# A nanobody against a YlbF family regulator

The nanobody covered a mostly helical surface of a bacterial YlbF family regulator, where hydrophobic side chains lay among acidic ones beside a short loop. All structures and effects on binding described here were computed, and none was tested experimentally.

Target sequence: MKLLKLKTKDPEQASTLLQEAISNELKLIQTGIDQLQAEIRTFEQKYRQSSKEFFRKYQQGKAGDQSDFIDWAGLYQLLLDLRQESLQLKEIEICN

Starting nanobody: QVQLQESGGGLVQAGGSLRLSCAASGTIYSSDIMGWYRQAPGKEREFVAAIDYYGYIIYADSVKGRFTISRDNAKNTVYLQMNSLKPEDTAVYYCAVHRVSRVTFRVTPYWGQGTQVTVSS

A model of the two together, with the target as the first chain:
């Protein structure tokens, strides 16, 4: 784990404000994940296939030719991105 | 906003080849999916091919094996190599960006102006 250096006049207050900002962002990301899963679920119901299985086929060039598969793949990729961003934020340790 | 400019259309004899280009100006995000659609006179616009930022591809069955989509992320440009052209491929070809919103979680298409491809028998 590597350090990030920040300059501030009040390290204790800055640490508190940063921890609150990270916590708030994690809540917003989780709300986005929940909403996105609901949107993705409509495709899973329509095609009777899990998004994980669909995306695996998509990455292998075997997903098929339905035009709304573009939407499904894009939404699922966004879900993966949000999950990764959440993990990255959770890994930040604020040291004073 | 994204603006799209197609080029490379023209007249070609059946069996011939053309390469279309689409340059995007403005910001392109890694969640954006770029693609090609076409519209023949009196018909609805139909999907041709799409490629995401990571290089994953969907083709319409009617063009598989004949058309190749590719993407240059450094230039924000997508290409469509069209081989073994048939008169049925005659259409206006449109570039599209499918933008996935992080705010609404909806996918919104943005369209280019189109480029004419005419395949003579």
């Amino acid at each position: 784990m590597k350090l990030l250096k920040l300059k501030t006049k009040d390290p204790e207050q800055a640490s508190t404000l940063l921890q609150e900002a990270i916590s708030n962002e994690l809540k917003l990301i989780q709300t986005g994940i929940d909403q996105l899963q609901a949107e993705i679920r409509t495709f899973e119901q329509k095609y009777r296939q899990s998004s994980k299985e669909f995306f695996r086929k998509y990455q292998q060039g075997k997903a098929g030719d339905q035009s709304d598969f573009i939407d499904w793949a894009g939404l699922y990729q966004l879900l993966l991105d949000l999950r990764q961003e959440s993990l990255q934020l959770k890994e930040i340790e604020i040291c004073n | 906003q994204v603006q799209l400019q197609e080029s490379g259309g023209g007249l070609v004899q059946a069996g011939g080849s053309l390469r279309l280009s689409c340059a995007a100006s403005g910001t392109i995000y890694s969640s954006d999916i770029m693609g090609w659609y076409r519209q023949a006179p009196g018909k609805e616009r139909e999907f041709v091919a799409a490629i995401d930022y990571y290089g994953y591809i969907i083709y319409a069955d009617s063009v598989k094996g004949r058309f190749t989509i590719s993407r240059d992320n450094a230039k924000n440009t997508v290409y469509l190599q069209m081989n073994s052209l048939k008169p049925e491929d005659t259409a206006v070809y449109y570039c599209a960006v499918h933008r996935v919103s992080r705010v609404t979680f909806r996918v919104t298409p943005y369209w280019g102006q189109g480029t004419q491809v005419t395949v003579s028998s």

Numbering is sequential along each chain, with no antibody scheme applied. Each variant was made from the running best and compared with it, and all replacements were in the binder.

## V to W at position 100

The binder's V100, in CDR3, rested against target G74 and L78. Computationally, the tryptophan variant bound less well than the running best. No reliable pose emerged. Glycine leaves a shallow spot on a helix, which may have been too small for an indole.

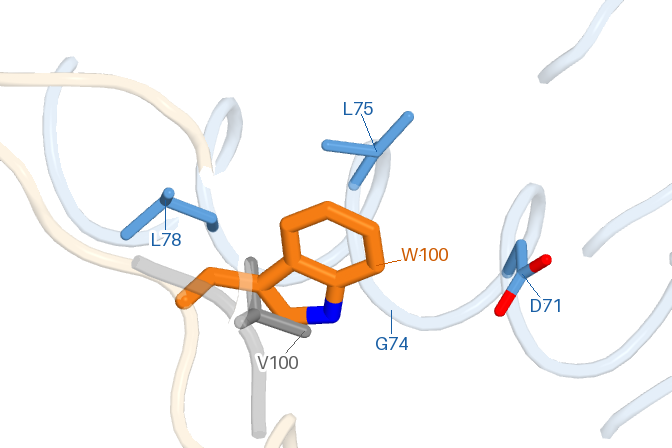
V to W at position 100 near target G74 and L78, with the old side chain gray, the new one orange and target residues blue. In every panel, a dashed line is a polar contact in that particular model; only those that persist from model to model count as bonds in the text.

## A to G at position 50

A50 in CDR2 touched target I70. Versus the running best, this variant was predicted to be about equally good, and it was not kept. Glycine hardly reached I70, while binder H98 gained a hydrogen bond to target D71. The methyl group seemed dispensable.

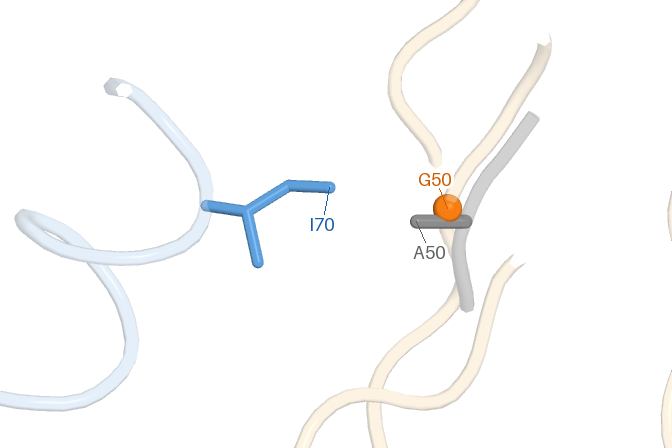
A to G at position 50, beside target I70.

## Y to F at position 54, I to L at 58, R to N at 102, V to Y at 107

In CDR2, Y54 met target Q77, and I58 met target Y58 and F69. In CDR3, R102 lay against target L78 and paired with E85, while V107 touched target D71 and L75. These replacements made for a far worse predicted binder. Without a dependable pose, the loss could not be traced to any one of them.

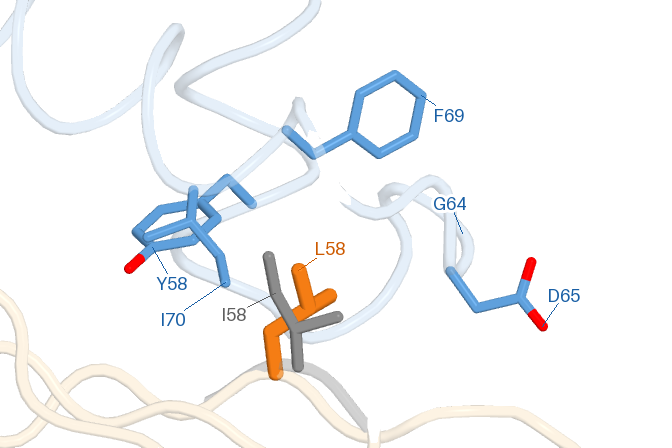
I to L at position 58, near target Y58, F69 and I70.

## S to Y at position 30, Y to F at 56, R to F at 102, F to L at 105

S30 in CDR1 grazed target D81, and Y56 in CDR2 met target Y58 and Q59. R102 contacted target L78 and E85, while F105 in CDR3 covered target G32, Q35, L36 and L78. With these replacements in place, predicted engagement was far worse and the pose uncertain. Losing R102's charge again was one possible cause among several.

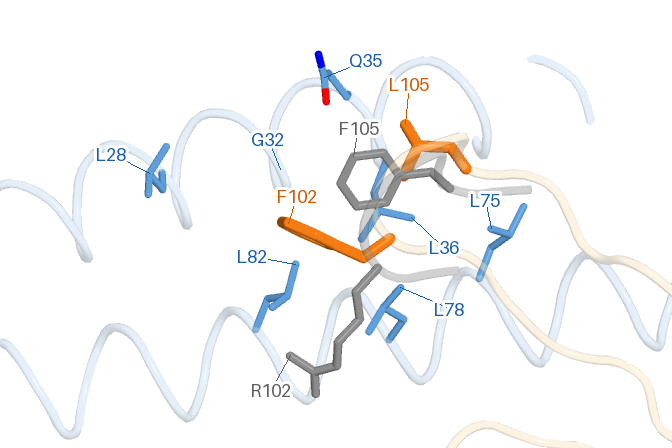
F to L at position 105 and R to F at 102, near target Q35, L36 and L78.

## I to L at position 33, D to S at 52, V to I at 100, F to Y at 105

I33 in CDR1 touched target I70, and D52 in CDR2 hydrogen-bonded to target Y58. V100 and F105 flanked target L78. The modeled complex suggested essentially unchanged binding, so the starting design stayed. L33 and Y105 kept the old contacts and I100 added target L75, but S52 only brushed Y58, and R102 lost its salt bridge to target E85. Gains and losses may have balanced.

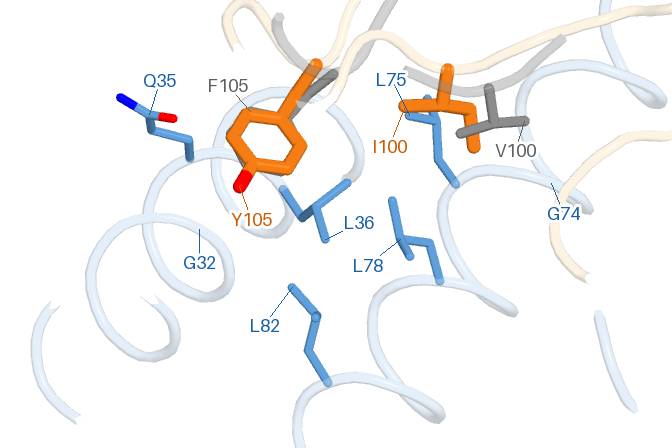
F to Y at position 105 and V to I at 100, near target L36, L75 and L78.

## I to V at position 33, D to N at 52, Y to F at 56, V to N at 100

I33 contacted target I70, D52 and Y56 met target Y58, and V100 sat over target G74 and L78. Computationally, this variant bound far less well and had no trustworthy pose. Polar asparagine may have suited the nonpolar site at 100 poorly, though its effect was not isolated.

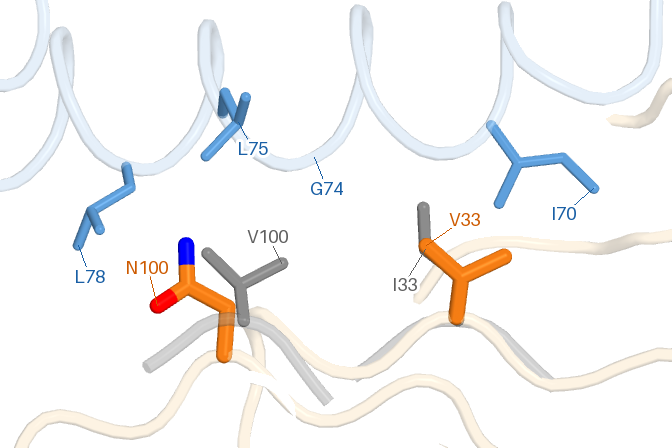
V to N at position 100 and I to V at 33, laid onto the earlier pose near target I70, G74 and L78.

## F to A at position 105

The F105 ring spanned target G32, Q35, L36 and L78. The alanine variant was predicted to be the stronger binder and became the running best. A105 retained only Q35 and L36, while binder framework residue D61 gained a backbone hydrogen bond to target D65. A smaller side chain may have let the nanobody settle more comfortably.

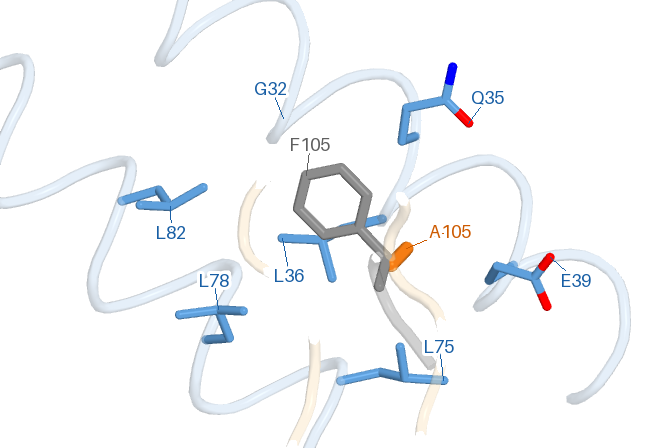
F to A at position 105, near target G32, Q35, L36 and L78.

## A to I at position 105

A105 touched target Q35 and L36. Isoleucine made for a far worse predicted binder. It met the same residues, so contacts did not explain the drop. Since aromatic rings had been tolerated here, its branched shape may have mattered more than size alone.

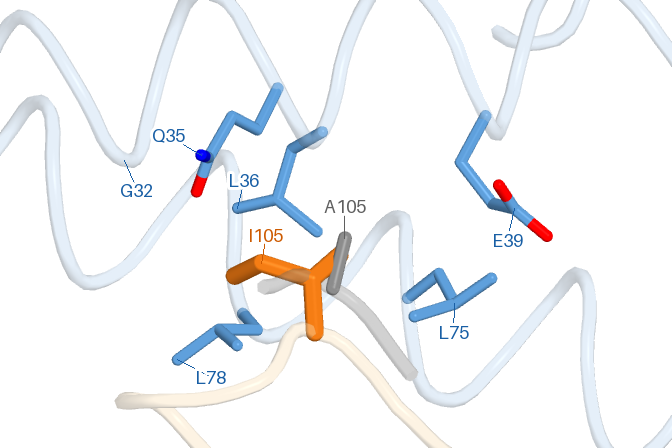
A to I at position 105, near target Q35 and L36.

## D to E at position 52, H to Y at 98, R to M at 102, T to K at 104

D52 hydrogen-bonded to target Y58. In CDR3, H98 contacted target I70 and D71, R102 paired with target E85, and T104 skimmed target Q35. With these replacements, the target was predicted to be engaged far less well. No convincing pose formed, perhaps because several polar contacts were disturbed at once.

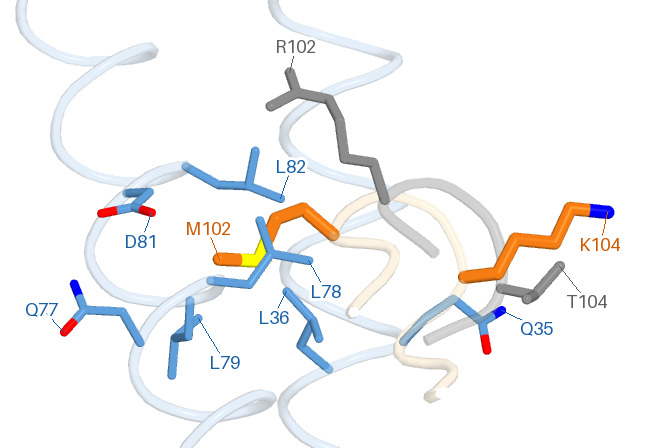
R to M at position 102 and T to K at 104, laid onto the earlier pose near target Q35, L78 and D81.

## Y to V at position 56

Binder Y56 lay against target Y58 and Q59. The modeled complex suggested that valine tightened binding, and it was carried forward. V56 kept both contacts, so the ring appeared unnecessary. Binder F47 and I58 now reached target D65, while A50 left target I70 and D61 lost its backbone hydrogen bond, hinting at a small shift in seating.

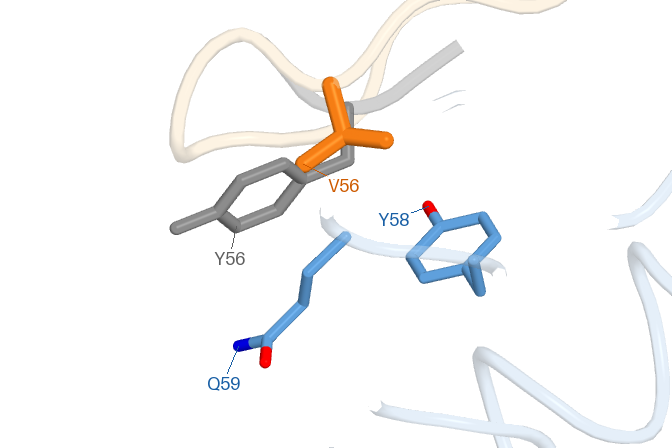
Y to V at position 56, beside target Y58 and Q59.

## Y to R at position 54, V to N at 56, S to D at 101, P to R at 109

Y54 touched target Q77, and V56 touched target Y58 and Q59. In CDR3, S101 grazed target L78 and P109 made no steady contact. Computationally, this variant bound better, becoming the running best. R54 kept Q77 and formed a salt bridge with target D81, which lost its hydrogen bond to binder S30. R109 paired with target D71, while N56 and D101 kept their predecessors' contacts. Matching the acidic surface was a plausible benefit, but no single replacement could be credited.

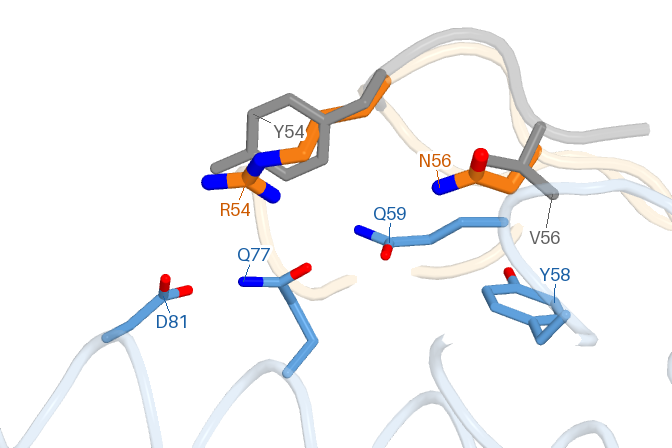
V to N at position 56 and Y to R at 54, near target Y58, Q59, Q77 and D81.

## A to L at position 105

A105 still rested on target Q35 and L36. Versus the running best, the leucine variant was predicted to be much the weaker binder. It reached no new residues, and R102 lost a salt bridge it had acquired with target E25. Like isoleucine, this branched side chain may have disturbed how CDR3 sat.

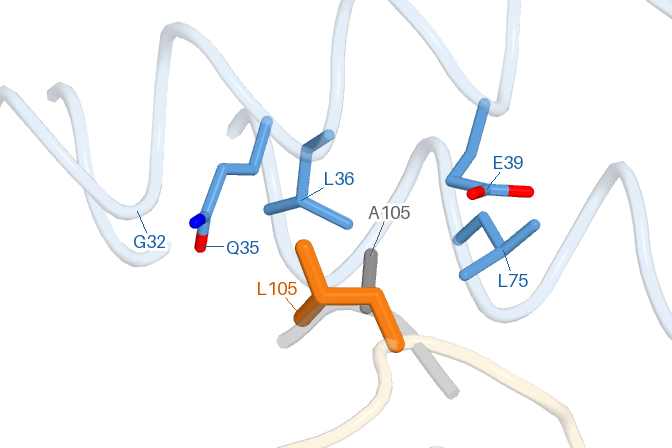
A to L at position 105, near target Q35 and L36.

## V to R at position 100

V100 now sat against target G74, L75 and L78. Arginine made for a far worse predicted binder. It hydrogen-bonded to the backbone of target D71 but left G74, while R102 lost target E25 and V107 lost D71. A long, charged side chain probably fitted this shallow nonpolar patch poorly.

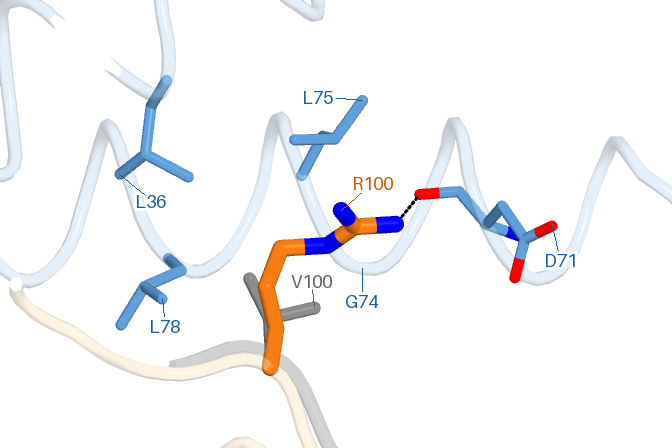
V to R at position 100, near target D71, G74, L75 and L78.

## I to L at position 58, Y to I at 59, V to E at 100, R to N at 109

Binder I58 met target Y58 and F69, and neighboring Y59 brushed target D65. V100 occupied its nonpolar patch, and R109 paired with target D71. With these replacements in place, predicted engagement was worse. L58 added target I70 and I59 changed little. E100 left target L78 and brought negative charge near D71, just as N109 gave up the salt bridge. Repulsion may have contributed.

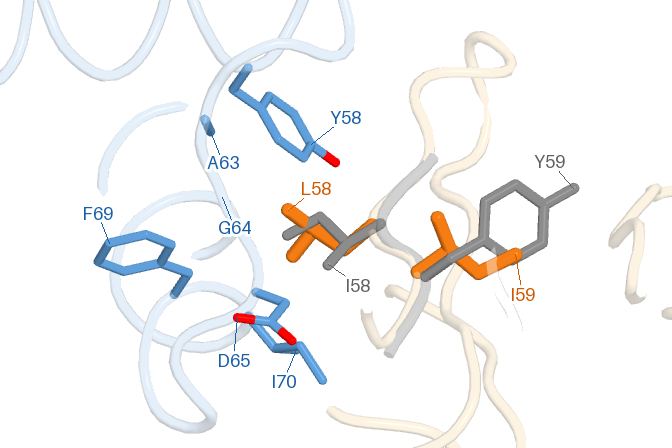
I to L at position 58 and Y to I at 59, near target Y58, D65, F69 and I70.

## I to W at position 33

I33 nestled against target I70 and A73. The modeled complex suggested that tryptophan greatly loosened binding. W33 kept those contacts and reached target Y58, but binder D52 no longer packed against that tyrosine. The indole likely crowded an already occupied space.

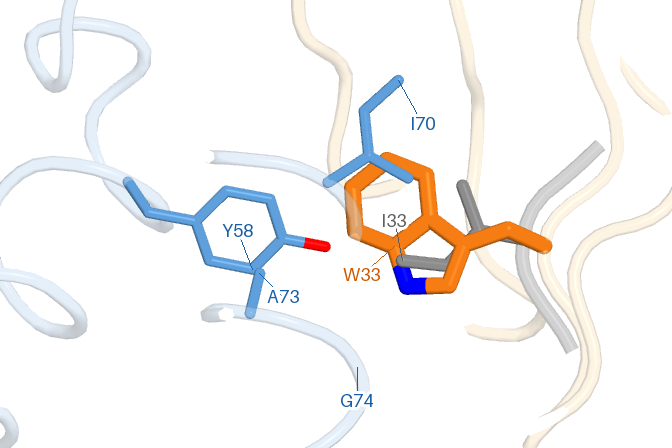
I to W at position 33, near target Y58, I70 and A73.

## R to K at position 109

R109 formed a salt bridge with target D71. Computationally, the lysine variant bound comparably, and arginine was retained. K109 made no steady contact, but H98 gained a hydrogen bond to D71. Either that compensated, or the salt bridge contributed little.

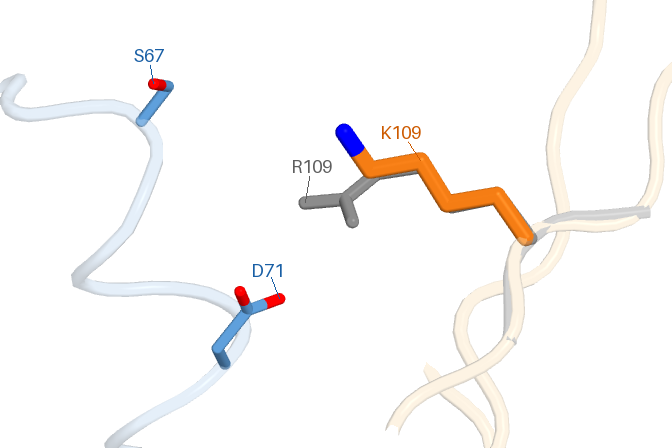
R to K at position 109, near target S67 and D71.

## The resulting design

The overall best carried Y to R at position 54, Y to N at 56, S to D at 101, F to A at 105 and P to R at 109. It was predicted to bind far better than the start, with a confidently modeled interface.

Final sequence: QVQLQESGGGLVQAGGSLRLSCAASGTIYSSDIMGWYRQAPGKEREFVAAIDYRGNIIYADSVKGRFTISRDNAKNTVYLQMNSLKPEDTAVYYCAVHRVDRVTARVTRYWGQGTQVTVSS

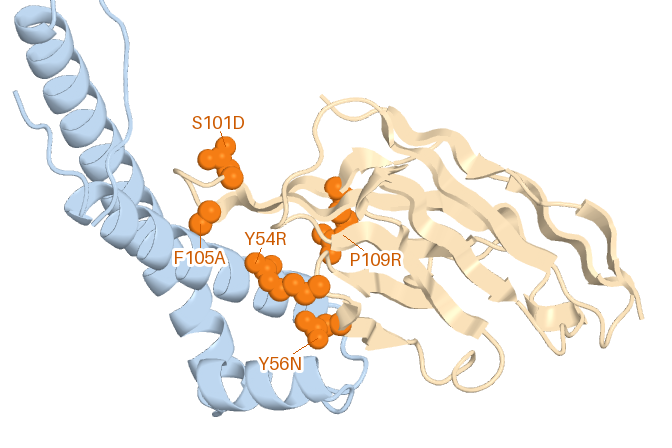
The final complex, with the target pale blue, the binder pale orange and side chains differing from the start as orange spheres.

## What this target wants

The predictions favored a snug nonpolar center. Binder I33, F47, A50 and H98 surrounded target I70, while V100 covered target G74, L75 and L78. Medium aliphatic side chains suited positions 33 and 100. Tryptophan at either, or arginine at 100, was unfavorable.

Beside target Y58, binder D52 supplied a hydrogen bond and I58 supplied packing. At 56, valine was preferred to tyrosine, and asparagine was compatible. At 105, the models favored alanine over phenylalanine and strongly over isoleucine or leucine.

Around this center, the best design set positive charge against target acids: R54 with D81, R102 with E25 and E85, and R109 with D71. Lysine served equally at 109. Every variant replacing R102 fared far worse, though always alongside other replacements. Overall, the predictions favored keeping charge at the rim and avoiding added bulk where contact was already close.